# Editing a minibinder against a putative gamma-glutamylcyclotransferase

The surface this binder covers is made mostly of strands, with a short helical stretch alongside. It mixes exposed valines and prolines with several glutamates, and it belongs to a putative gamma-glutamylcyclotransferase from Desulfocapsaceae. The binder, 68 residues long, lays two helices across it.

Target sequence: MNLFTYGTLMVPEIMHQVAGCTLQSVEVSLEGYVRYGVQGEQYPGVTVQDGSSVDGILYLDVGPEALRRLDAFEGKMYSREPVTVMGKNDQKSLEAMVYVFRPEYEHLLTGESWDLQRFLQNGREIFEQQYTGFEELQS

Starting binder: SREFAIKTVETIEREEEVLPELEEKLRRLIEEGAPIKEILSVARTVQRAYIRIRKLFRTLIRALEALQ

Folding the sequences together gives this model.
Amino acid sequence: MNLFTYGTLMVPEIMHQVAGCTLQSVEVSLEGYVRYGVQGEQYPGVTVQDGSSVDGILYLDVGPEALRRLDAFEGKMYSREPVTVMGKNDQKSLEAMVYVFRPEYEHLLTGESWDLQRFLQNGREIFEQQYTGFEELQS
Amino acid sequence: SREFAIKTVETIEREEEVLPELEEKLRRLIEEGAPIKEILSVARTVQRAYIRIRKLFRTLIRALEALQ
């Protein structure tokens, strides 16, 4: 199973911590979705939007245990959905899954773009201290 | 792949399962004369759910075409 990521999981150290393993990755884009920040949070969500696209990282061969940990980490506001993504270097179509913001929670999306560099500079520390999804990984 | 197509169908079915309840809520709120803002909120949620299902069918068709 391949997993398209567009937010905090694009940070390799965060992905390794959550998935519990090292995964190979490639740069891809997802058409027909838009990425916004989440109200009061350091992480983003994506939702369907014709004409928009999202650049991100595709993690390859994500196993069942890693997916279980990722589902618990992402929580109830996201659902894992099948999509097709495009390789940035070869324009090849790849089958993937993506965590999409559920329609009933879309009112929490700010409508402002979310930026990885801004997250790395200002938001990452807050996210790692405050995001309750890390607690779902404790057993 | 065939597994991906099956998983996409399963995802469509899961998204469809919540719609009857939301549509009944929408009908009830209209019949009761609930505040328009509340009615619109539910109607938009239903609309967004149908948009997601349409996107999933696009994904399914692409996956099936890749099997030809």
């Amino acid at each position: 199973m391949n997993l398209f990521t567009y937010g905090t999981l694009m940070v390799p150290e965060i992905m390794h911590q959550v998935a519990g393993c090292t995964l190979q990755s490639v740069e891809v884009s997802l058409e027909g979705y838009v990425r916004y920040g989440v109200q009061g949070e350091q992480y983003p969500g994506v939702t369907v939007q014709d004409g928009s696209s999202v650049d991100g990282i595709l993690y390859l061969d994500v196993g069942p245990e890693a997916l279980r940990r990722l589902d618990a980490f992402e929580g109830k506001m996201y659902s894992r959905e099948p999509v097709t993504v495009m390789g940035k270097n070869d324009q090849k179509s790849l089958e993937a899954m993506v965590y999409v913001f559920r329609p009933e929670y879309e009112h929490l999306l700010t409508g402002e773009s979310w930026d990885l560099q801004r997250f790395l500079q200002n938001g990452r520390e807050i996210f790692e201290q405050q995001y309750t999804g890390f607690e779902e990984l404790q057993s | 792949s065939r597994e991906f197509a099956i998983k996409t169908v399963e995802t469509i079915e899961r998204e469809e399962e919540v719609l009857p309840e939301l549509e009944e809520k929408l009908r009830r709120l209209i019949e009761e004369g609930a505040p328009i803002k509340e009615i619109l909120s539910v109607a938009r949620t239903v609309q967004r759910a149908y948009i997601r299902i349409r996107k999933l069918f696009r994904t399914l068709i692409r996956a099936l075409e890749a099997l030809q």

All the structures and binding effects here come from computation rather than measurement. Each variant is built from the best design so far, called the parent, and compared with it.

## 1. K55A

If K55A is made, binding is predicted to improve. In the binder's second helix, K55 hydrogen bonds to the backbone of target E31 and lies against target G32, Y33 and V48. Alanine keeps only the V48 contact. Lost contacts do not explain a gain, though confining a long, charged side chain may cost more than it returns. This variant becomes the parent.

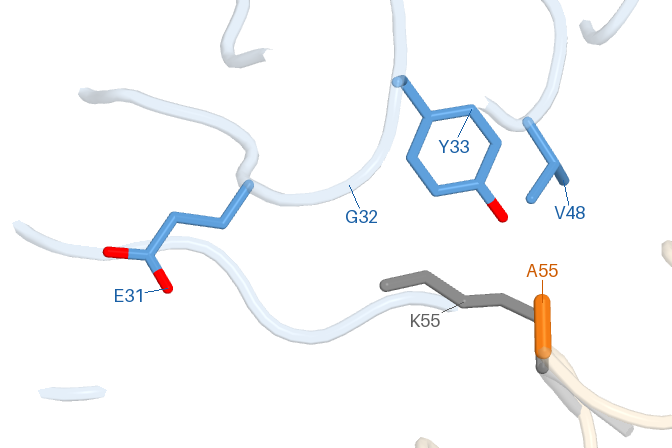
K55A, with the old side chain in gray, the new one in orange, and target E31, G32, Y33 and V48 in blue. Only one of the repeated predictions is pictured each time, with dashes for its possible hydrogen bonds; the text follows the consensus of the predictions, so the two can differ.

## 2. E15N

The binder is modified through E15N, and its predicted affinity rises. On the first helix, E15 puts a negative charge near target E81, whereas neutral asparagine hydrogen bonds to it. Trading repulsion for a bond probably accounts for the gain, even though binder R52 loses contact with target P103. The edit is carried forward.

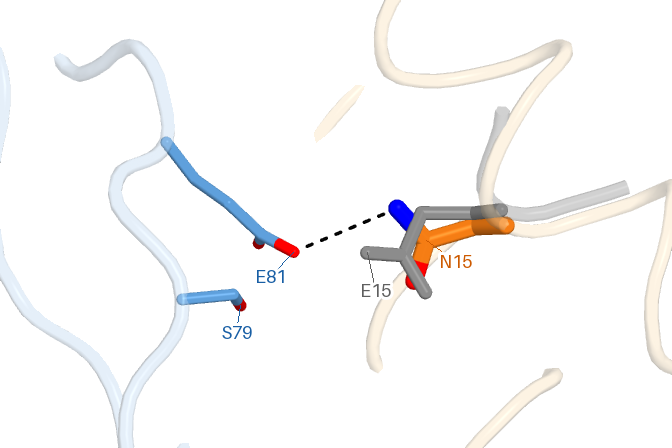
E15N beside target S79 and E81.

## 3. S41A

Given S41A, the variant is expected to bind about as well as the parent. Neither serine nor alanine makes lasting contact with the target from this spot on the second helix. The parent is unchanged.

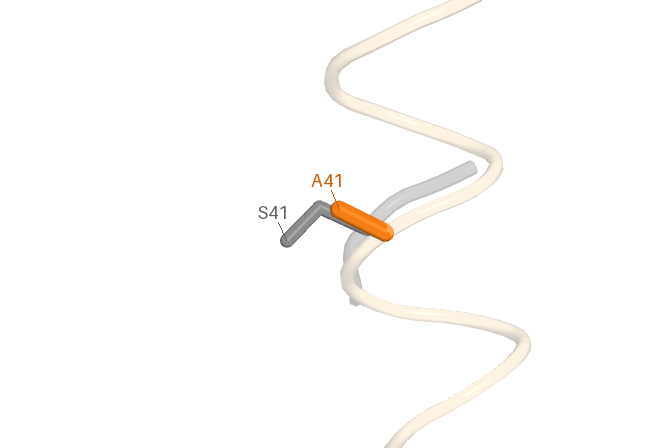
S41A, with no target residue near enough to draw.

## 4. P35D and A49Q

If P35D and A49Q are made, predicted binding is poorer. Binder position 35, in a loop, makes no regular target contact, and position 49 only grazes target P103 before and after. Elsewhere some packing is gained, but the hydrogen bonds from the binder's S1 side chain to target E95 and from binder N15 to target E81 disappear. Neither edit can be blamed alone, and both are dropped.

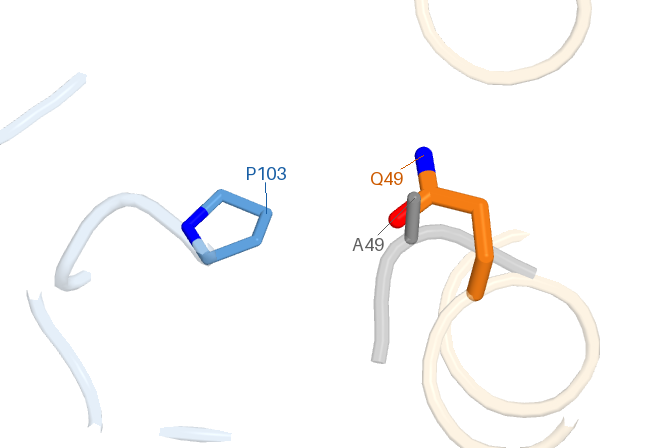
A49Q near target P103.

## 5. R52E

With R52E, modelled affinity falls. In the parent, R52 reaches from the second helix to form salt bridges with target E81 and E106, hydrogen bond to the backbone of target F101 and rest against target V100. Glutamate gives these up and sets a like charge beside E81, which also loses its contacts with binder T11 and N15. This acidic patch appears to favor a positive partner, and R52 stays.

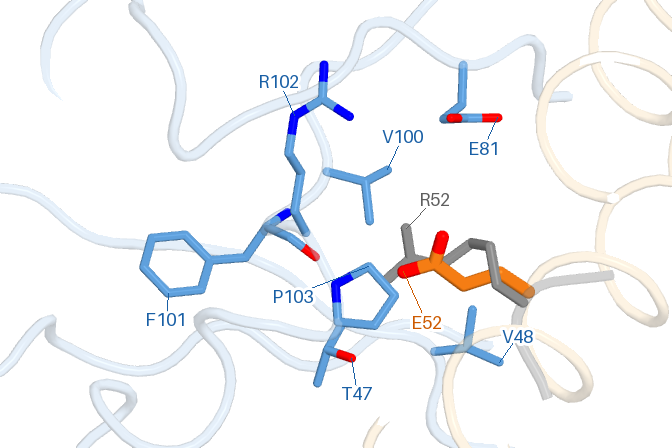
R52E among target E81, V100, F101, R102 and P103.

## 6. R58E

Given R58E, binding is expected to match the parent's. This second-helix edit removes a salt bridge to target D50, while binder R62 gains contact with target T84. The bridge may be worth little, or the new contact may offset it. The edit is not kept.

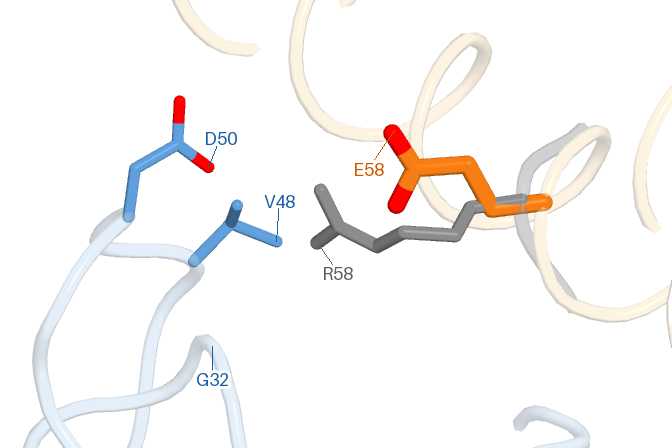
R58E with target G32, V48 and D50.

## 7. S41A and A49T

If S41A and A49T are made together, binding is predicted to be better. S41A alone makes little difference in variant 3, which points to A49T or to the pairing. The contacts offer no explanation: binder position 41 still has no stable partner, and T49 only brushes target P103, as alanine does. Both edits join the parent.

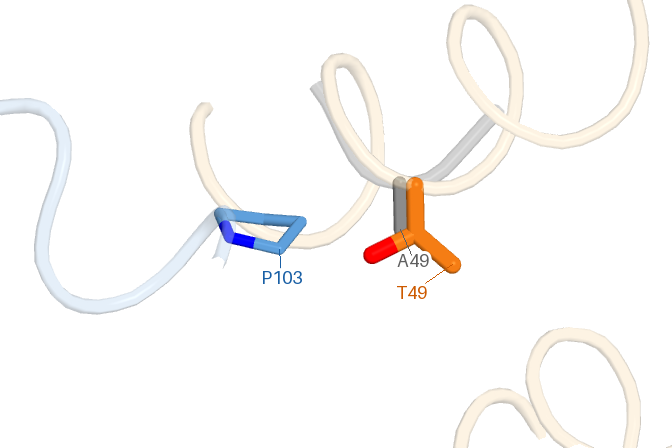
A49T near target P103.

## 8. A63F

The edit is A63F, and computed affinity falls. Near the end of the second helix, alanine scarcely reaches target E95, while phenylalanine presses against it. A large nonpolar ring may be a poor neighbor here for a carboxylate that prefers water. The parent keeps A63.

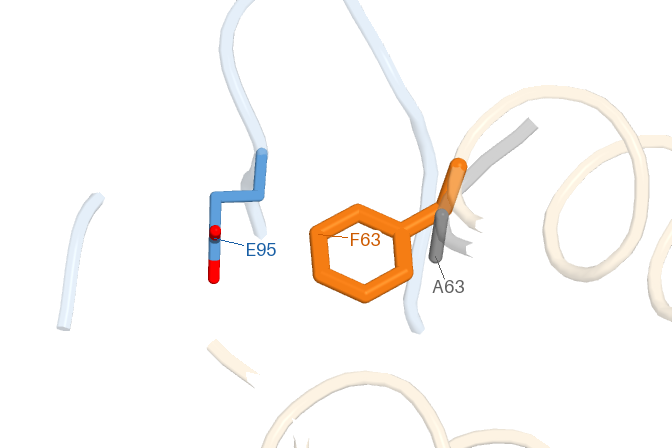
A63F beside target E95.

## 9. K7N

Given K7N, the variant is expected to roughly equal the parent in binding. On the first helix, K7 lies against target M1 and M97, whereas the shorter asparagine only skims target P82 and M97. The lysine's packing seems dispensable, but with no gain the parent stands.

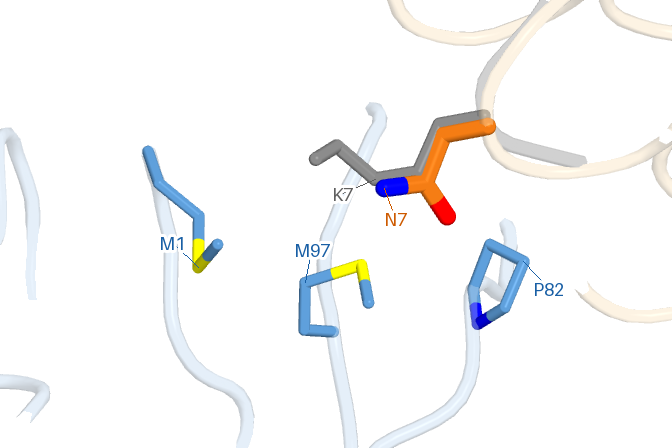
K7N with target M1, P82 and M97.

## 10. T59I

If T59I is made, predicted binding is far poorer. On the second helix, T59 sits against target P82 and V83, but isoleucine holds only V83. The binder also loses the hydrogen bonds from its N15 to target E81 and from its R48 to target T47, along with the contact between its A55 and target V48. Such scattered losses suggest that the bulkier side chain shifts how the binder sits. T59 stays.

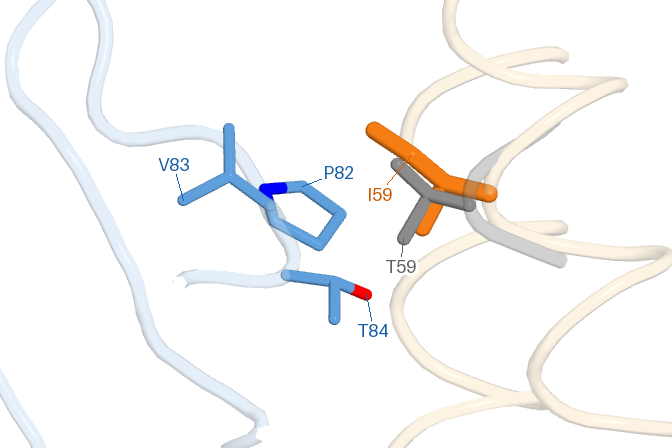
T59I against target P82, V83 and T84.

## 11. T11K and I51Q

The binder takes on T11K and I51Q, and its modelled affinity falls steeply. On the first helix, T11 touches target E81 and P82. Lysine keeps P82 and hydrogen bonds to the backbone of target R80, but forms no salt bridge with E81, and binder N15 loses its bond there. On the second helix, glutamine largely gives up isoleucine's nonpolar contact with target V48. Either edit could be responsible, and neither is kept.

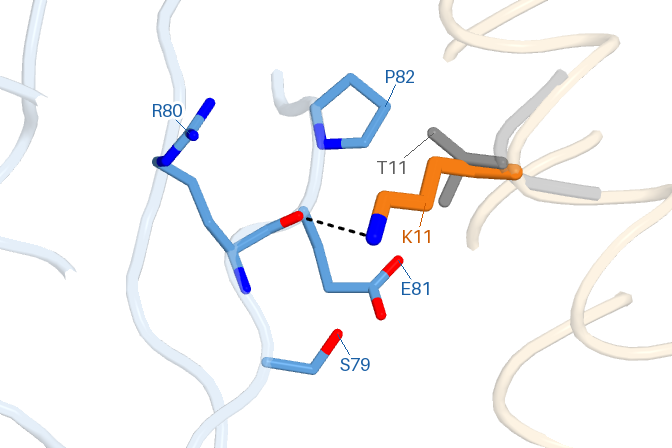
T11K beside target S79, R80, E81 and P82.

## 12. S1T and R48H

Given S1T and R48H, the variant is expected to fall short of the parent in binding. At the binder's N-terminus, threonine preserves serine's hydrogen bonds to target E95. On the second helix, histidine still touches target P103 and E106, but lacks arginine's salt bridge to E106 and its hydrogen bonds to target T47 and the V48 backbone. Those losses are a plausible cause, though the edits are not tested apart. Both are dropped.

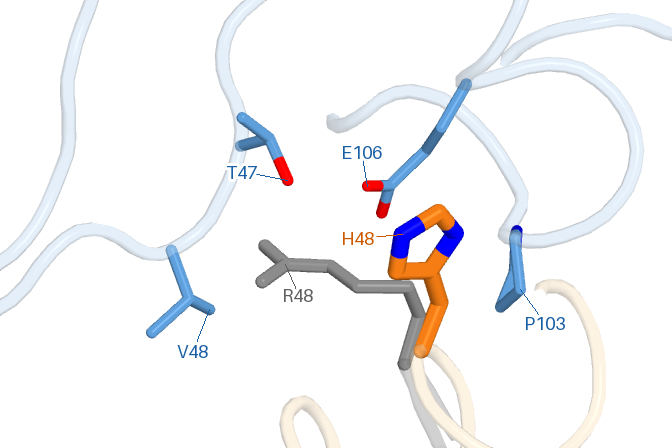
R48H with target T47, V48, P103 and E106.

## 13. S1H and L56K

If S1H and L56K are made, binding is predicted to be much poorer. Histidine keeps a hydrogen bond to target E95 but loses the backbone one. On the second helix, L56 rests on target P82, whereas lysine hydrogen bonds to target Y33 and the P82 backbone. Binder N15, R52 and T59 also lose contacts. Polar bonds may not replace the nonpolar fit, but the two edits' effects cannot be separated. The parent remains.

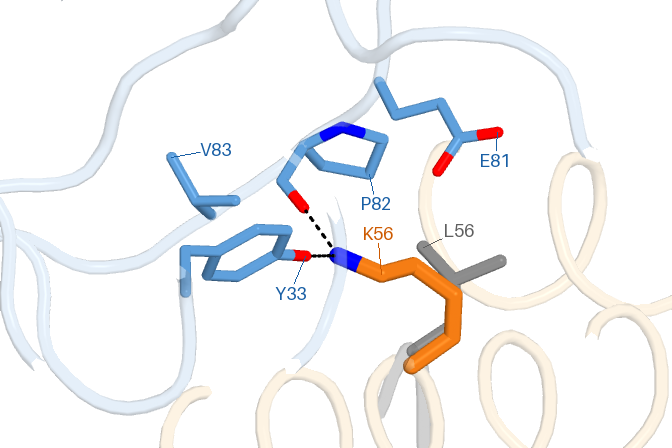
L56K among target Y33, E81, P82 and V83.

## 14. S1H and F4L

With S1H and F4L, computed affinity drops sharply. In the parent, S1 bonds to target E95, and F4 on the first helix covers target P82, V83 and E95. The variant cannot be placed reliably on the target, so its contacts are unknown. Leucine may be too small to replace the ring, but S1H could also contribute. Neither edit is retained.

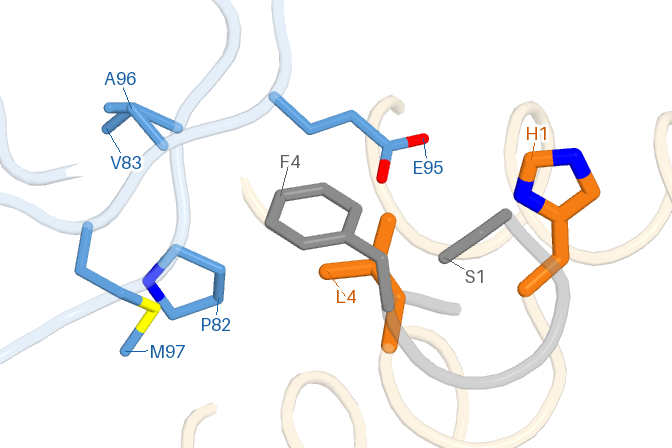
F4L and S1H with target P82, V83, E95, A96 and M97.

## 15. L56Y

Given L56Y, binding is expected to fall far short of the parent's. Tyrosine gives up leucine's contact with target P82 and instead touches and hydrogen bonds to target E81. Binder R52 gains a bond to target S79, but binder T11, N15 and R52 each lose a contact with E81. The larger ring appears to crowd its neighbors, and L56 stays.

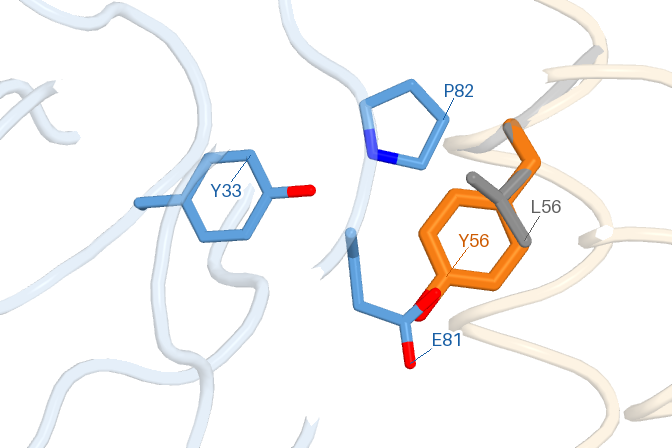
L56Y near target Y33, E81 and P82.

## 16. T11D

If T11D is made, predicted binding is far weaker. Aspartate still touches target P82, but threonine's packing against target E81 gives way to two negative charges side by side. Repulsion is the likely cause, mirroring variant 2. The edit is discarded.

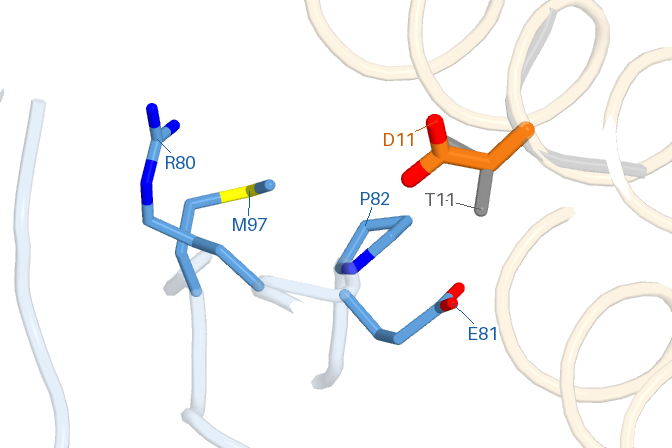
T11D beside target R80, E81, P82 and M97.

## What this target wants from a binder

The best design is variant 7, which carries E15N, S41A, A49T and K55A. It is predicted to bind far better than the starting binder, and its interface is modelled with confidence.

Final binder: SREFAIKTVETIERNEEVLPELEEKLRRLIEEGAPIKEILAVARTVQRTYIRIRALFRTLIRALEALQ

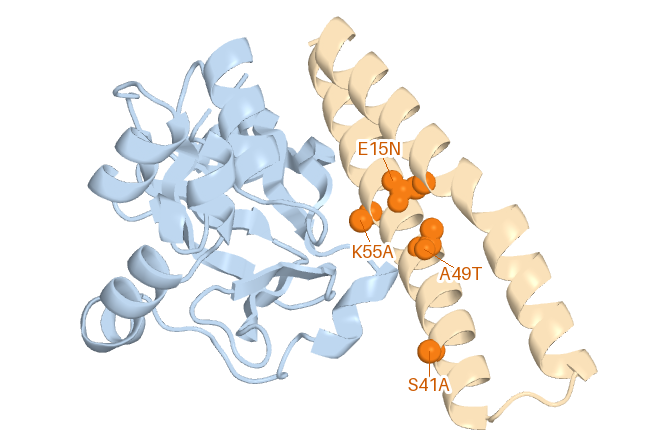
The final complex, with the target in pale blue, the binder in pale orange and the side chains that differ from the start as orange spheres.

The predictions favor a close fit over target P82 and V83, supplied by the binder's aromatic F4, aliphatic L56 and compact T8, T11 and T59. Nonpolar binder I51 and small A55 cover target V48. Around the target's acidic E81 and E106, they favor arginines at binder positions 48 and 52 and a neutral hydrogen bond donor at 15, while binder S1 bonds to target E95. Threonine at binder position 49, alongside A41, is favored for reasons the contacts leave open, and positions 7 and 58 tolerate the edits tried.

The predictions disfavor negative charge at binder positions 11, 15 and 52, all close to target E81, and extra bulk at 56, 59 and 63. A new hydrogen bond or contact is no guarantee of better predicted binding, especially when it disturbs the existing arrangement around target E81 and P82.